The target was phosphopantetheine adenylyltransferase from Corynebacterium, with the sequence: MRVVCPGSFDPITLGHLDIFTRAAANWEEVVVLVTYNPNKNGLFTAEERVELIEKSIAAIPNGPKNITVDTWDKLLVDYLNENNIQAMVKGLRSSLDYEYELPMAQMNQRLSGAETYFLLTSPEYGYVSSTLCKEVAKYGGDVSGLLPEPVVAAVEEKFRG

The starting design was a 90-residue minibinder: GRRELISELRVSPRIVMTIFEDLDASEPRYDVTVSYEVDGEVVDELTFENVPEKALARFVNLAFDGGYGEGEDDFEDFLEDLREIYEEEQ

Predicted structure:
Amino acid sequence: MRVVCPGSFDPITLGHLDIFTRAAANWEEVVVLVTYNPNKNGLFTAEERVELIEKSIAAIPNGPKNITVDTWDKLLVDYLNENNIQAMVKGLRSSLDYEYELPMAQMNQRLSGAETYFLLTSPEYGYVSSTLCKEVAKYGGDVSGLLPEPVVAAVEEKFRG
Amino acid sequence: GRRELISELRVSPRIVMTIFEDLDASEPRYDVTVSYEVDGEVVDELTFENVPEKALARFVNLAFDGGYGEGEDDFEDFLEDLREIYEEEQ
């Protein structure tokens, strides 16, 4: 079965990478789908996000071989239908994540018929988010150990100056 | 008309999107209210009426992946993005 891991990934974190790796161990094929609003400026462009995700996966020693990365700026349900994908995989860090994600998953199921599988984020990444990492870096903090190494370098460059 | 509460989606800590189905419509139609909350109170809101199912799906997708913060500017940005979808799907 093919599954999709959707998200903005601006940028990808070690928590995300953990979820992708675990999804790749449980399903035949995993699509990491960078979803973005073309009318909004993120820290990274969609193309930059794809490159960082690909570098991060490639850097995993003996890492998964069944992950592809794609971008999508349209309705997620259309991507699922066009690619014959009937399941999404998302990570949960806390009960607060579940409170946000459950209504979304139920609405997506209503509108598309797609199931959402939740994987529990490893405890060491329980407090890691793209937003937190961007704030830490914005104020000169060290994001090593929160982001994949290629991503650390890229984030530091965005906030240099 | 008769309406049924379908879902209440928390877009961000202060931005909530509430979806009602119009039970009297001949095809799937929805009223979608977007609220800005401060200190537990709704201080501003706007309702999109008679939203078709394609637009609703785009509203939900944007709520899920749009990256909106919790500021009043984020609320206004979210409303403008929804308005664009609403106008496109008329």

The site combined a largely hydrophobic helical surface of the target (Y100, P103, M104, M107, R110 and L111) with K90 on a strand and with loops bearing T35 to K40 and L75. The binder laid its first strand against the helical surface, spanned that surface and the loops with its first helix, and reached target K40 with its second helix. All structures and binding effects described here were predicted, and none came from measurement. Each design made one replacement in the parent sequence, meaning the best sequence up to that point.

## Design 1: E84→H

Binder E84, in the second helix, only grazed target N39. With E84→H, the predicted interface was about as good as that of the parent sequence. The histidine made no lasting contact, suggesting that this peripheral position contributed little, and the replacement was not kept.

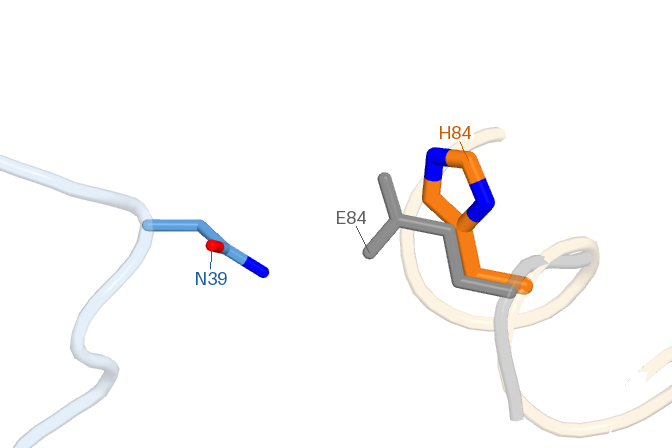
E84→H beside target N39, with the old side chain in gray, the new one in orange and the target's residues in blue. Dashes in these pictures mark polar contacts in a single prediction; the text follows the consensus of the predictions, so the two can differ.

## Design 2: R10→Y

Binder R10, in the first strand, rested against target Y100. R10→Y appeared to have little effect on predicted binding. Tyrosine lay against the same ring, and binder L9 gained contact with target M107. An aromatic face could apparently stand in for the long arginine side chain. The parent sequence kept R10.

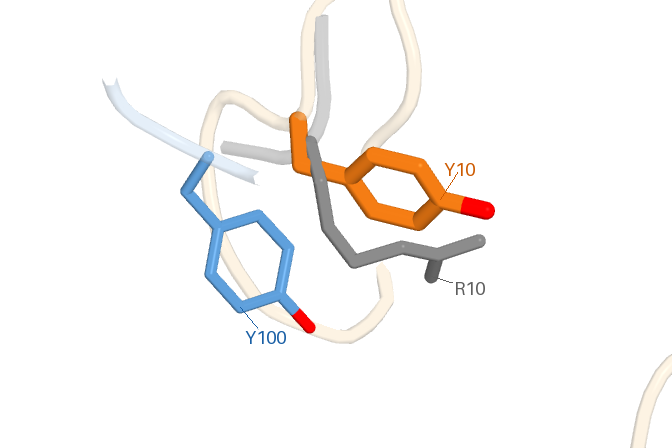
R10→Y with target Y100.

## Design 3: D65→E

Binder D65, in the first helix, formed a hydrogen bond to target T35. After D65→E, the computed affinity was about the same. The longer acid lost that bond and merely brushed target T35 and N37, so the bond was probably worth little. The replacement was set aside.

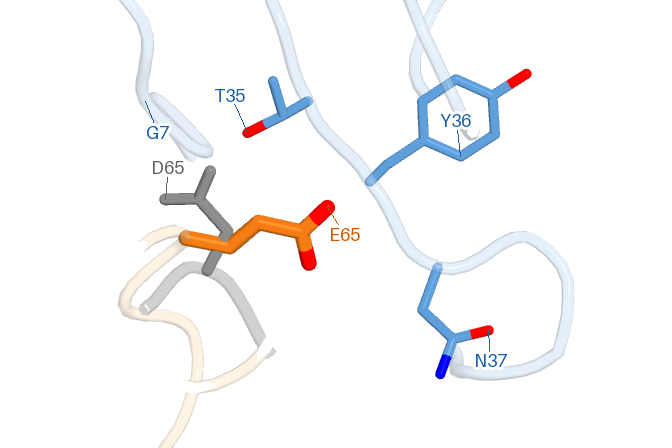
D65→E with target G7, T35, Y36 and N37.

## Design 4: F64→E

Binder F64, in the first helix, lay against target K90 and M104. F64→E yielded a binder predicted to grip the target more firmly than the parent sequence did.

Glutamate kept the contact with target M104, formed a salt bridge with K90 and hydrogen-bonded to N108, while binder I19 met target M107. The carboxylate probably satisfied polar partners that a phenyl ring could not, outweighing the nearby like charge of target E101. This design became the parent sequence.

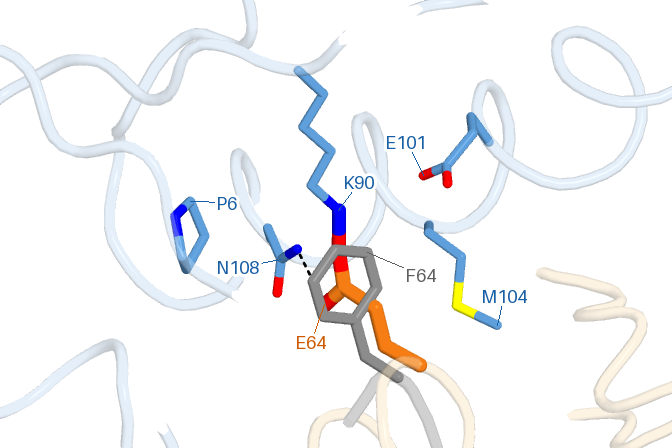
F64→E with target K90, E101, M104 and N108.

## Design 5: D77→E

Binder D77, in the second helix, formed a salt bridge with target K40. In the model, D77→E produced binding roughly equivalent to that of the parent sequence. The bridge survived, presumably because the flexible lysine could accommodate either length of acid. Binder S7 and L9 gained contact with target M107, and binder A57 left target L75. D77 was retained.

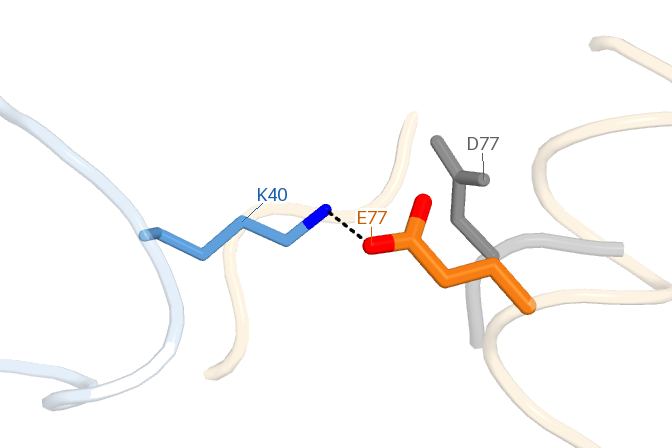
D77→E with target K40.

## Design 6: A57→G

Binder A57, in the first helix, set its methyl group against target L75. The computed interface for A57→G was likely equal to that of the parent sequence. Glycine scarcely reached target L75 and L111, but binder N61 met target L76, and binder Y68 and D81 hydrogen-bonded to target N37. Either the methyl mattered little or these gains offset its loss. The replacement was not carried forward.

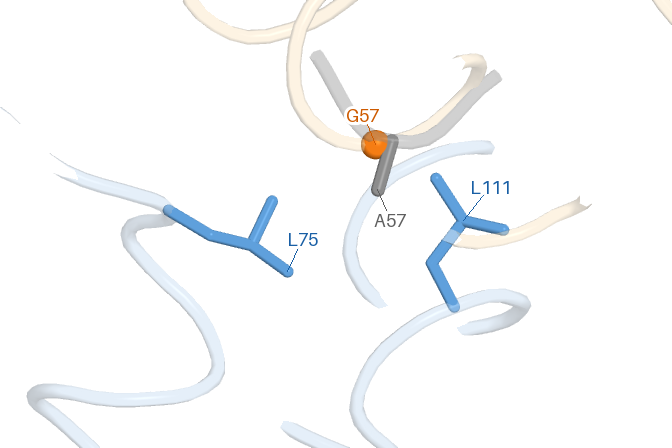
A57→G with target L75 and L111.

## Design 7: A63→V

Binder A63, in the first helix, made only glancing contact with target M104. A63→V appeared to improve predicted binding.

Valine packed against that methionine, as binder V60 now did too, and binder N61 hydrogen-bonded to the backbone of target L76. Binder E64 no longer lay close to target E101, although binder I19 and A57 lost their contacts with target M107 and L75, respectively. The added methyl groups probably filled space beside the methionine and helped seat the helix. V63 joined E64 in the parent sequence.

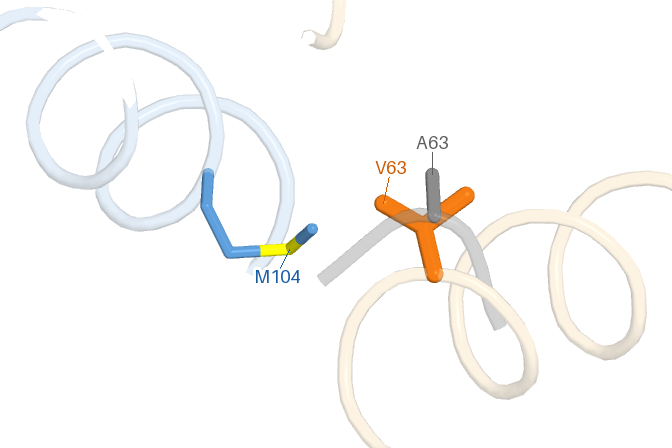
A63→V with target M104.

## Design 8: V60→F

Binder V60, in the first helix, sat among target M104, M107 and L111. After V60→F, the predicted affinity was far lower.

The ring touched target M104 and M107 but not L111. Binder E53, K54 and L56 found new contacts, while on the first strand I6 lost target M107 and R110, and L9 lost target M104. Phenylalanine was probably too bulky for the space and shifted the binder at the strand's expense. V60 stayed.

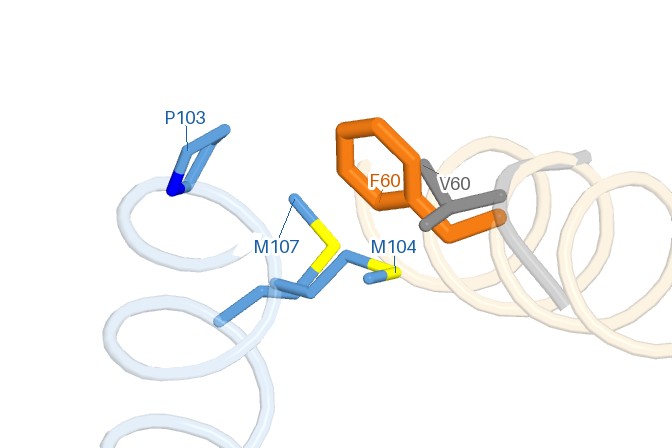
V60→F with target P103, M104 and M107, the old binder superimposed on the new pose.

## Design 9: R10→G

In the current parent sequence, binder R10 lay on target Y100 and also formed a salt bridge with target E99. R10→G yielded a binder expected to hold the target less firmly. Glycine lost the bridge and hardly reached the ring. Among other shifts, binder R3 came near the like charge of target R110, and binder V60 left target M104. Lost side-chain packing, perhaps with a more flexible strand, was the likely cause. The replacement was dropped.

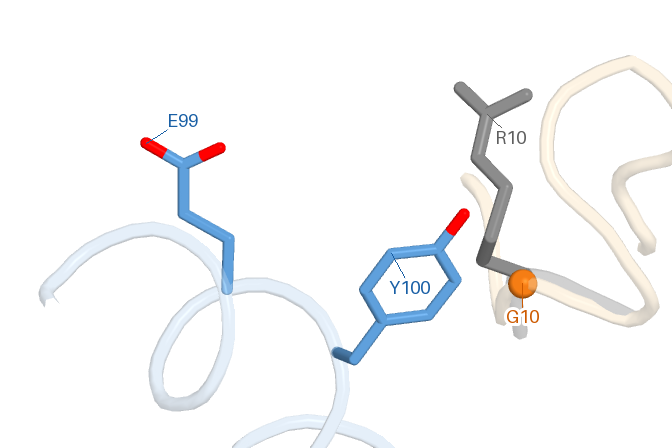
R10→G with target E99 and Y100.

## Design 10: N61→Q

Binder N61, in the first helix, touched target L75 and hydrogen-bonded to the backbone of target L76. N61→Q produced essentially equivalent binding in the prediction. Glutamine preserved both interactions and added packing against target L76, suggesting that either amide could serve. The parent sequence was unchanged.

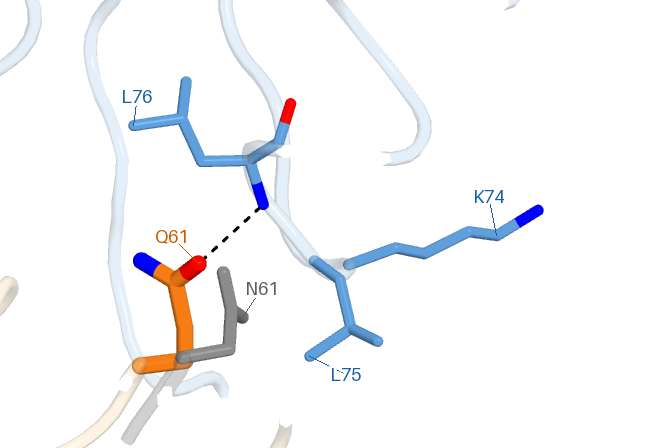
N61→Q with target K74, L75 and L76.

## Design 11: D65→V

By this stage, binder D65 only skimmed target T35, Y36 and N37. The predicted interface for D65→V was far better than that of the parent sequence.

Valine packed against target Y36 and N37. The backbone of binder G66 gained a hydrogen bond to target N37, and binder D81 both touched and hydrogen-bonded to target N39. Carboxylates are costly to strip of water, which may explain why neither aspartate nor glutamate had packed closely here. A compact nonpolar group probably let the loop settle against the binder. V65 entered the parent sequence.

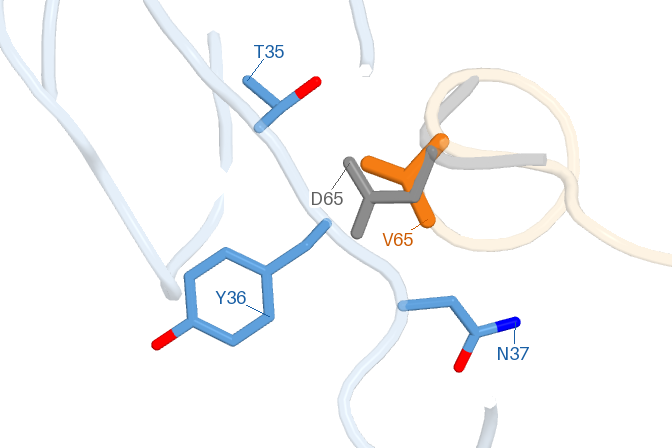
D65→V with target T35, Y36 and N37.

## Design 12: R10→F

Binder R10 still leaned on target Y100, now without a steady salt bridge. R10→F appeared to leave computed binding about where it was. Phenylalanine maintained the packing, as tyrosine had, implying that covering the ring mattered more than positive charge. R10 remained.

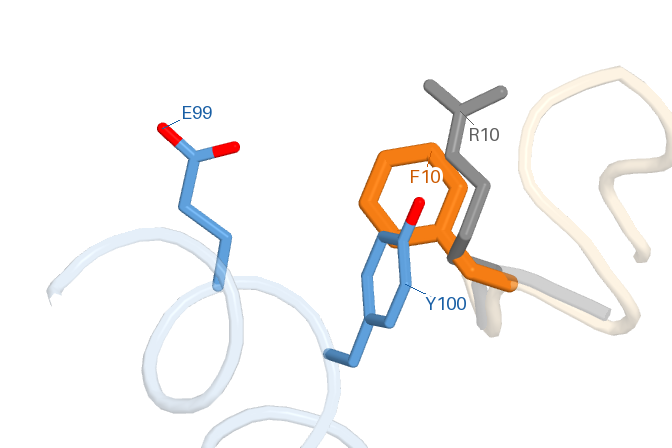
R10→F with target E99 and Y100.

## Design 13: I6→V

Binder I6, in the first strand, lay against target M107 and R110. After I6→V, the modelled affinity was much the same. Valine reached both partners, so the extra carbon of isoleucine seemed dispensable. The parent sequence kept I6.

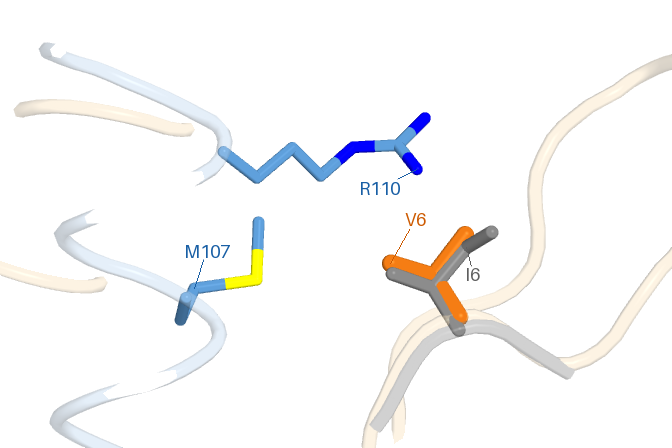
I6→V with target M107 and R110.

## Design 14: R10→E

This replacement reversed the charge of binder R10, the residue covering target Y100. R10→E yielded a binder with a weaker predicted grip. Glutamate still touched the ring, and binder S7 and E53 gained contacts, but binder E64 lost its packing against target L76 and binder G66 its bond to target N37. Repulsion from target E99 was a plausible cause, though the contacts did not show it. The replacement was not kept.

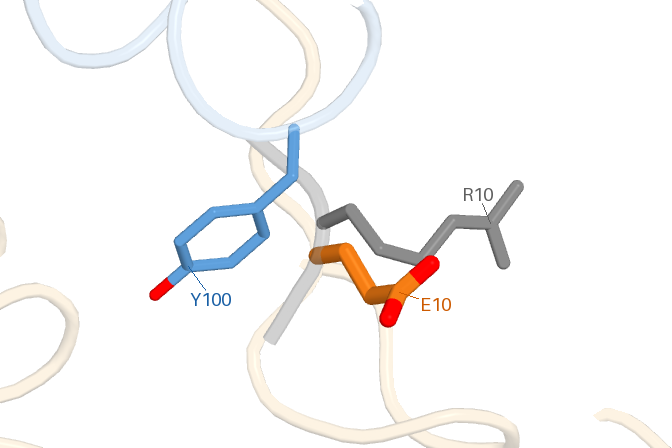
R10→E with target Y100.

## Design 15: G66→Y

Binder G66, in the loop after the first helix, hydrogen-bonded through its backbone to target N37. G66→Y produced looser predicted binding than the parent sequence. Tyrosine packed against target Y36 and N37 and bonded to the Y36 backbone. However, binder V65 exchanged those two partners for target T35, and binder D81 lost its packing against target N39. The ring probably displaced a better arrangement than it supplied, and G66 was retained.

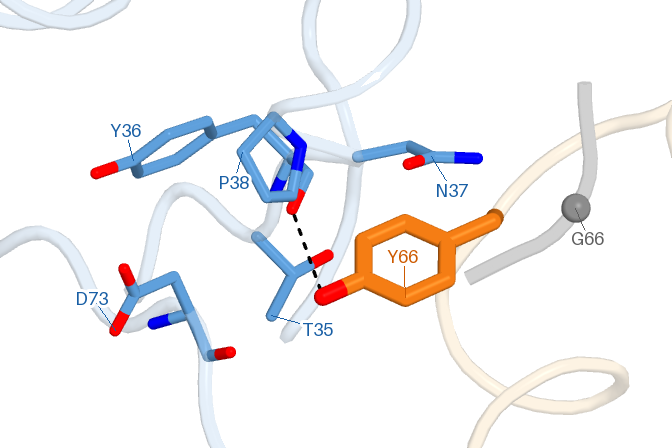
G66→Y with target T35, Y36, N37, P38 and D73.

## Design 16: E64→S

Binder E64 touched target L76 and M104, paired with target K90 and hydrogen-bonded to target N108. The computed interface for E64→S was worse than that of the parent sequence. Serine kept only target M104, and binder G66 and D81 lost contacts with the target loop. Polarity alone seemed insufficient without the reach and charge of glutamate, which stayed.

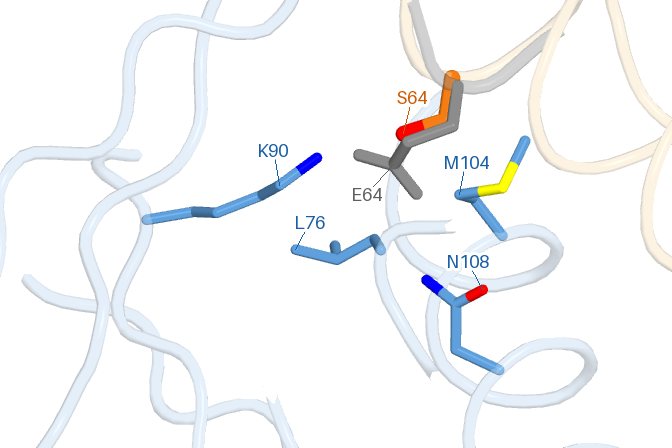
E64→S with target L76, K90, M104 and N108.

## Design 17: L9→A

Binder L9, in the first strand, covered target P103 and M104. L9→A appeared to impair predicted binding. Alanine scarcely reached either residue, and a new contact between binder S7 and target M107 apparently could not make up for the lost hydrophobic packing. L9 was kept.

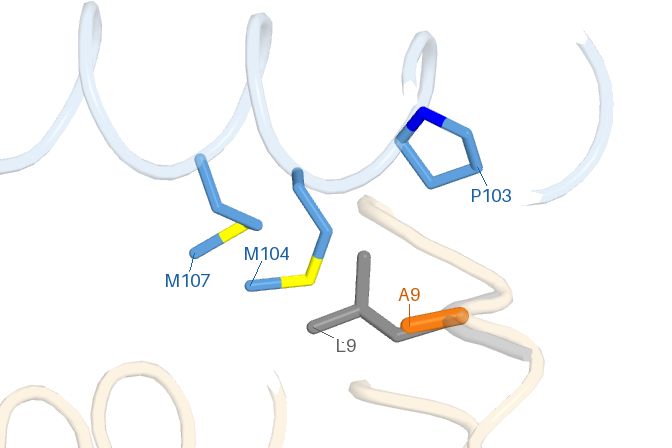
L9→A with target P103, M104 and M107.

## The resulting sequence and the target's preferences

The best of the series was design 11, which carried A63→V, F64→E and D65→V. It ranked far above the starting design, and its interface was predicted with confidence. Its sequence was: GRRELISELRVSPRIVMTIFEDLDASEPRYDVTVSYEVDGEVVDELTFENVPEKALARFVNLVEVGGYGEGEDDFEDFLEDLREIYEEEQ

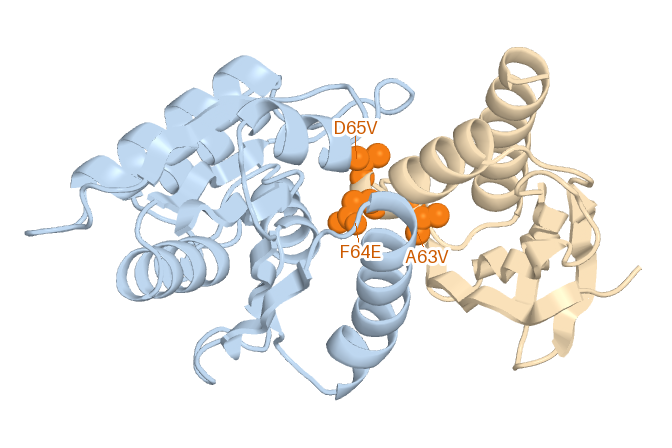
The final complex, with the target in pale blue, the binder in pale orange and the side chains that differ from the start as orange spheres.

Over the target's helical surface, from P103 to L111, the predictions favored nonpolar side chains of fitting size: leucine at binder position 9, valine at 60 and 63, and isoleucine or valine at 6. Target Y100 was served about equally by arginine or an aromatic ring at binder position 10. Target K90 and N108 favored glutamate at binder position 64, while the target loop at Y36 and N37 favored valine at binder position 65 followed by glycine at 66.

Around this core, either amide at binder position 61 bonded to the backbone of target L76, and either acid at 77 paired with target K40. Binder E21, Y68 and D81 added polar contacts with target R110, N37 and N39, respectively, but were never varied.

For the binder, the predictions argued most strongly against a bulky ring at position 60. They also disfavored tyrosine at 66, an acid at 65, phenylalanine or serine at 64, alanine at 9 or 63, and glycine or glutamate at 10.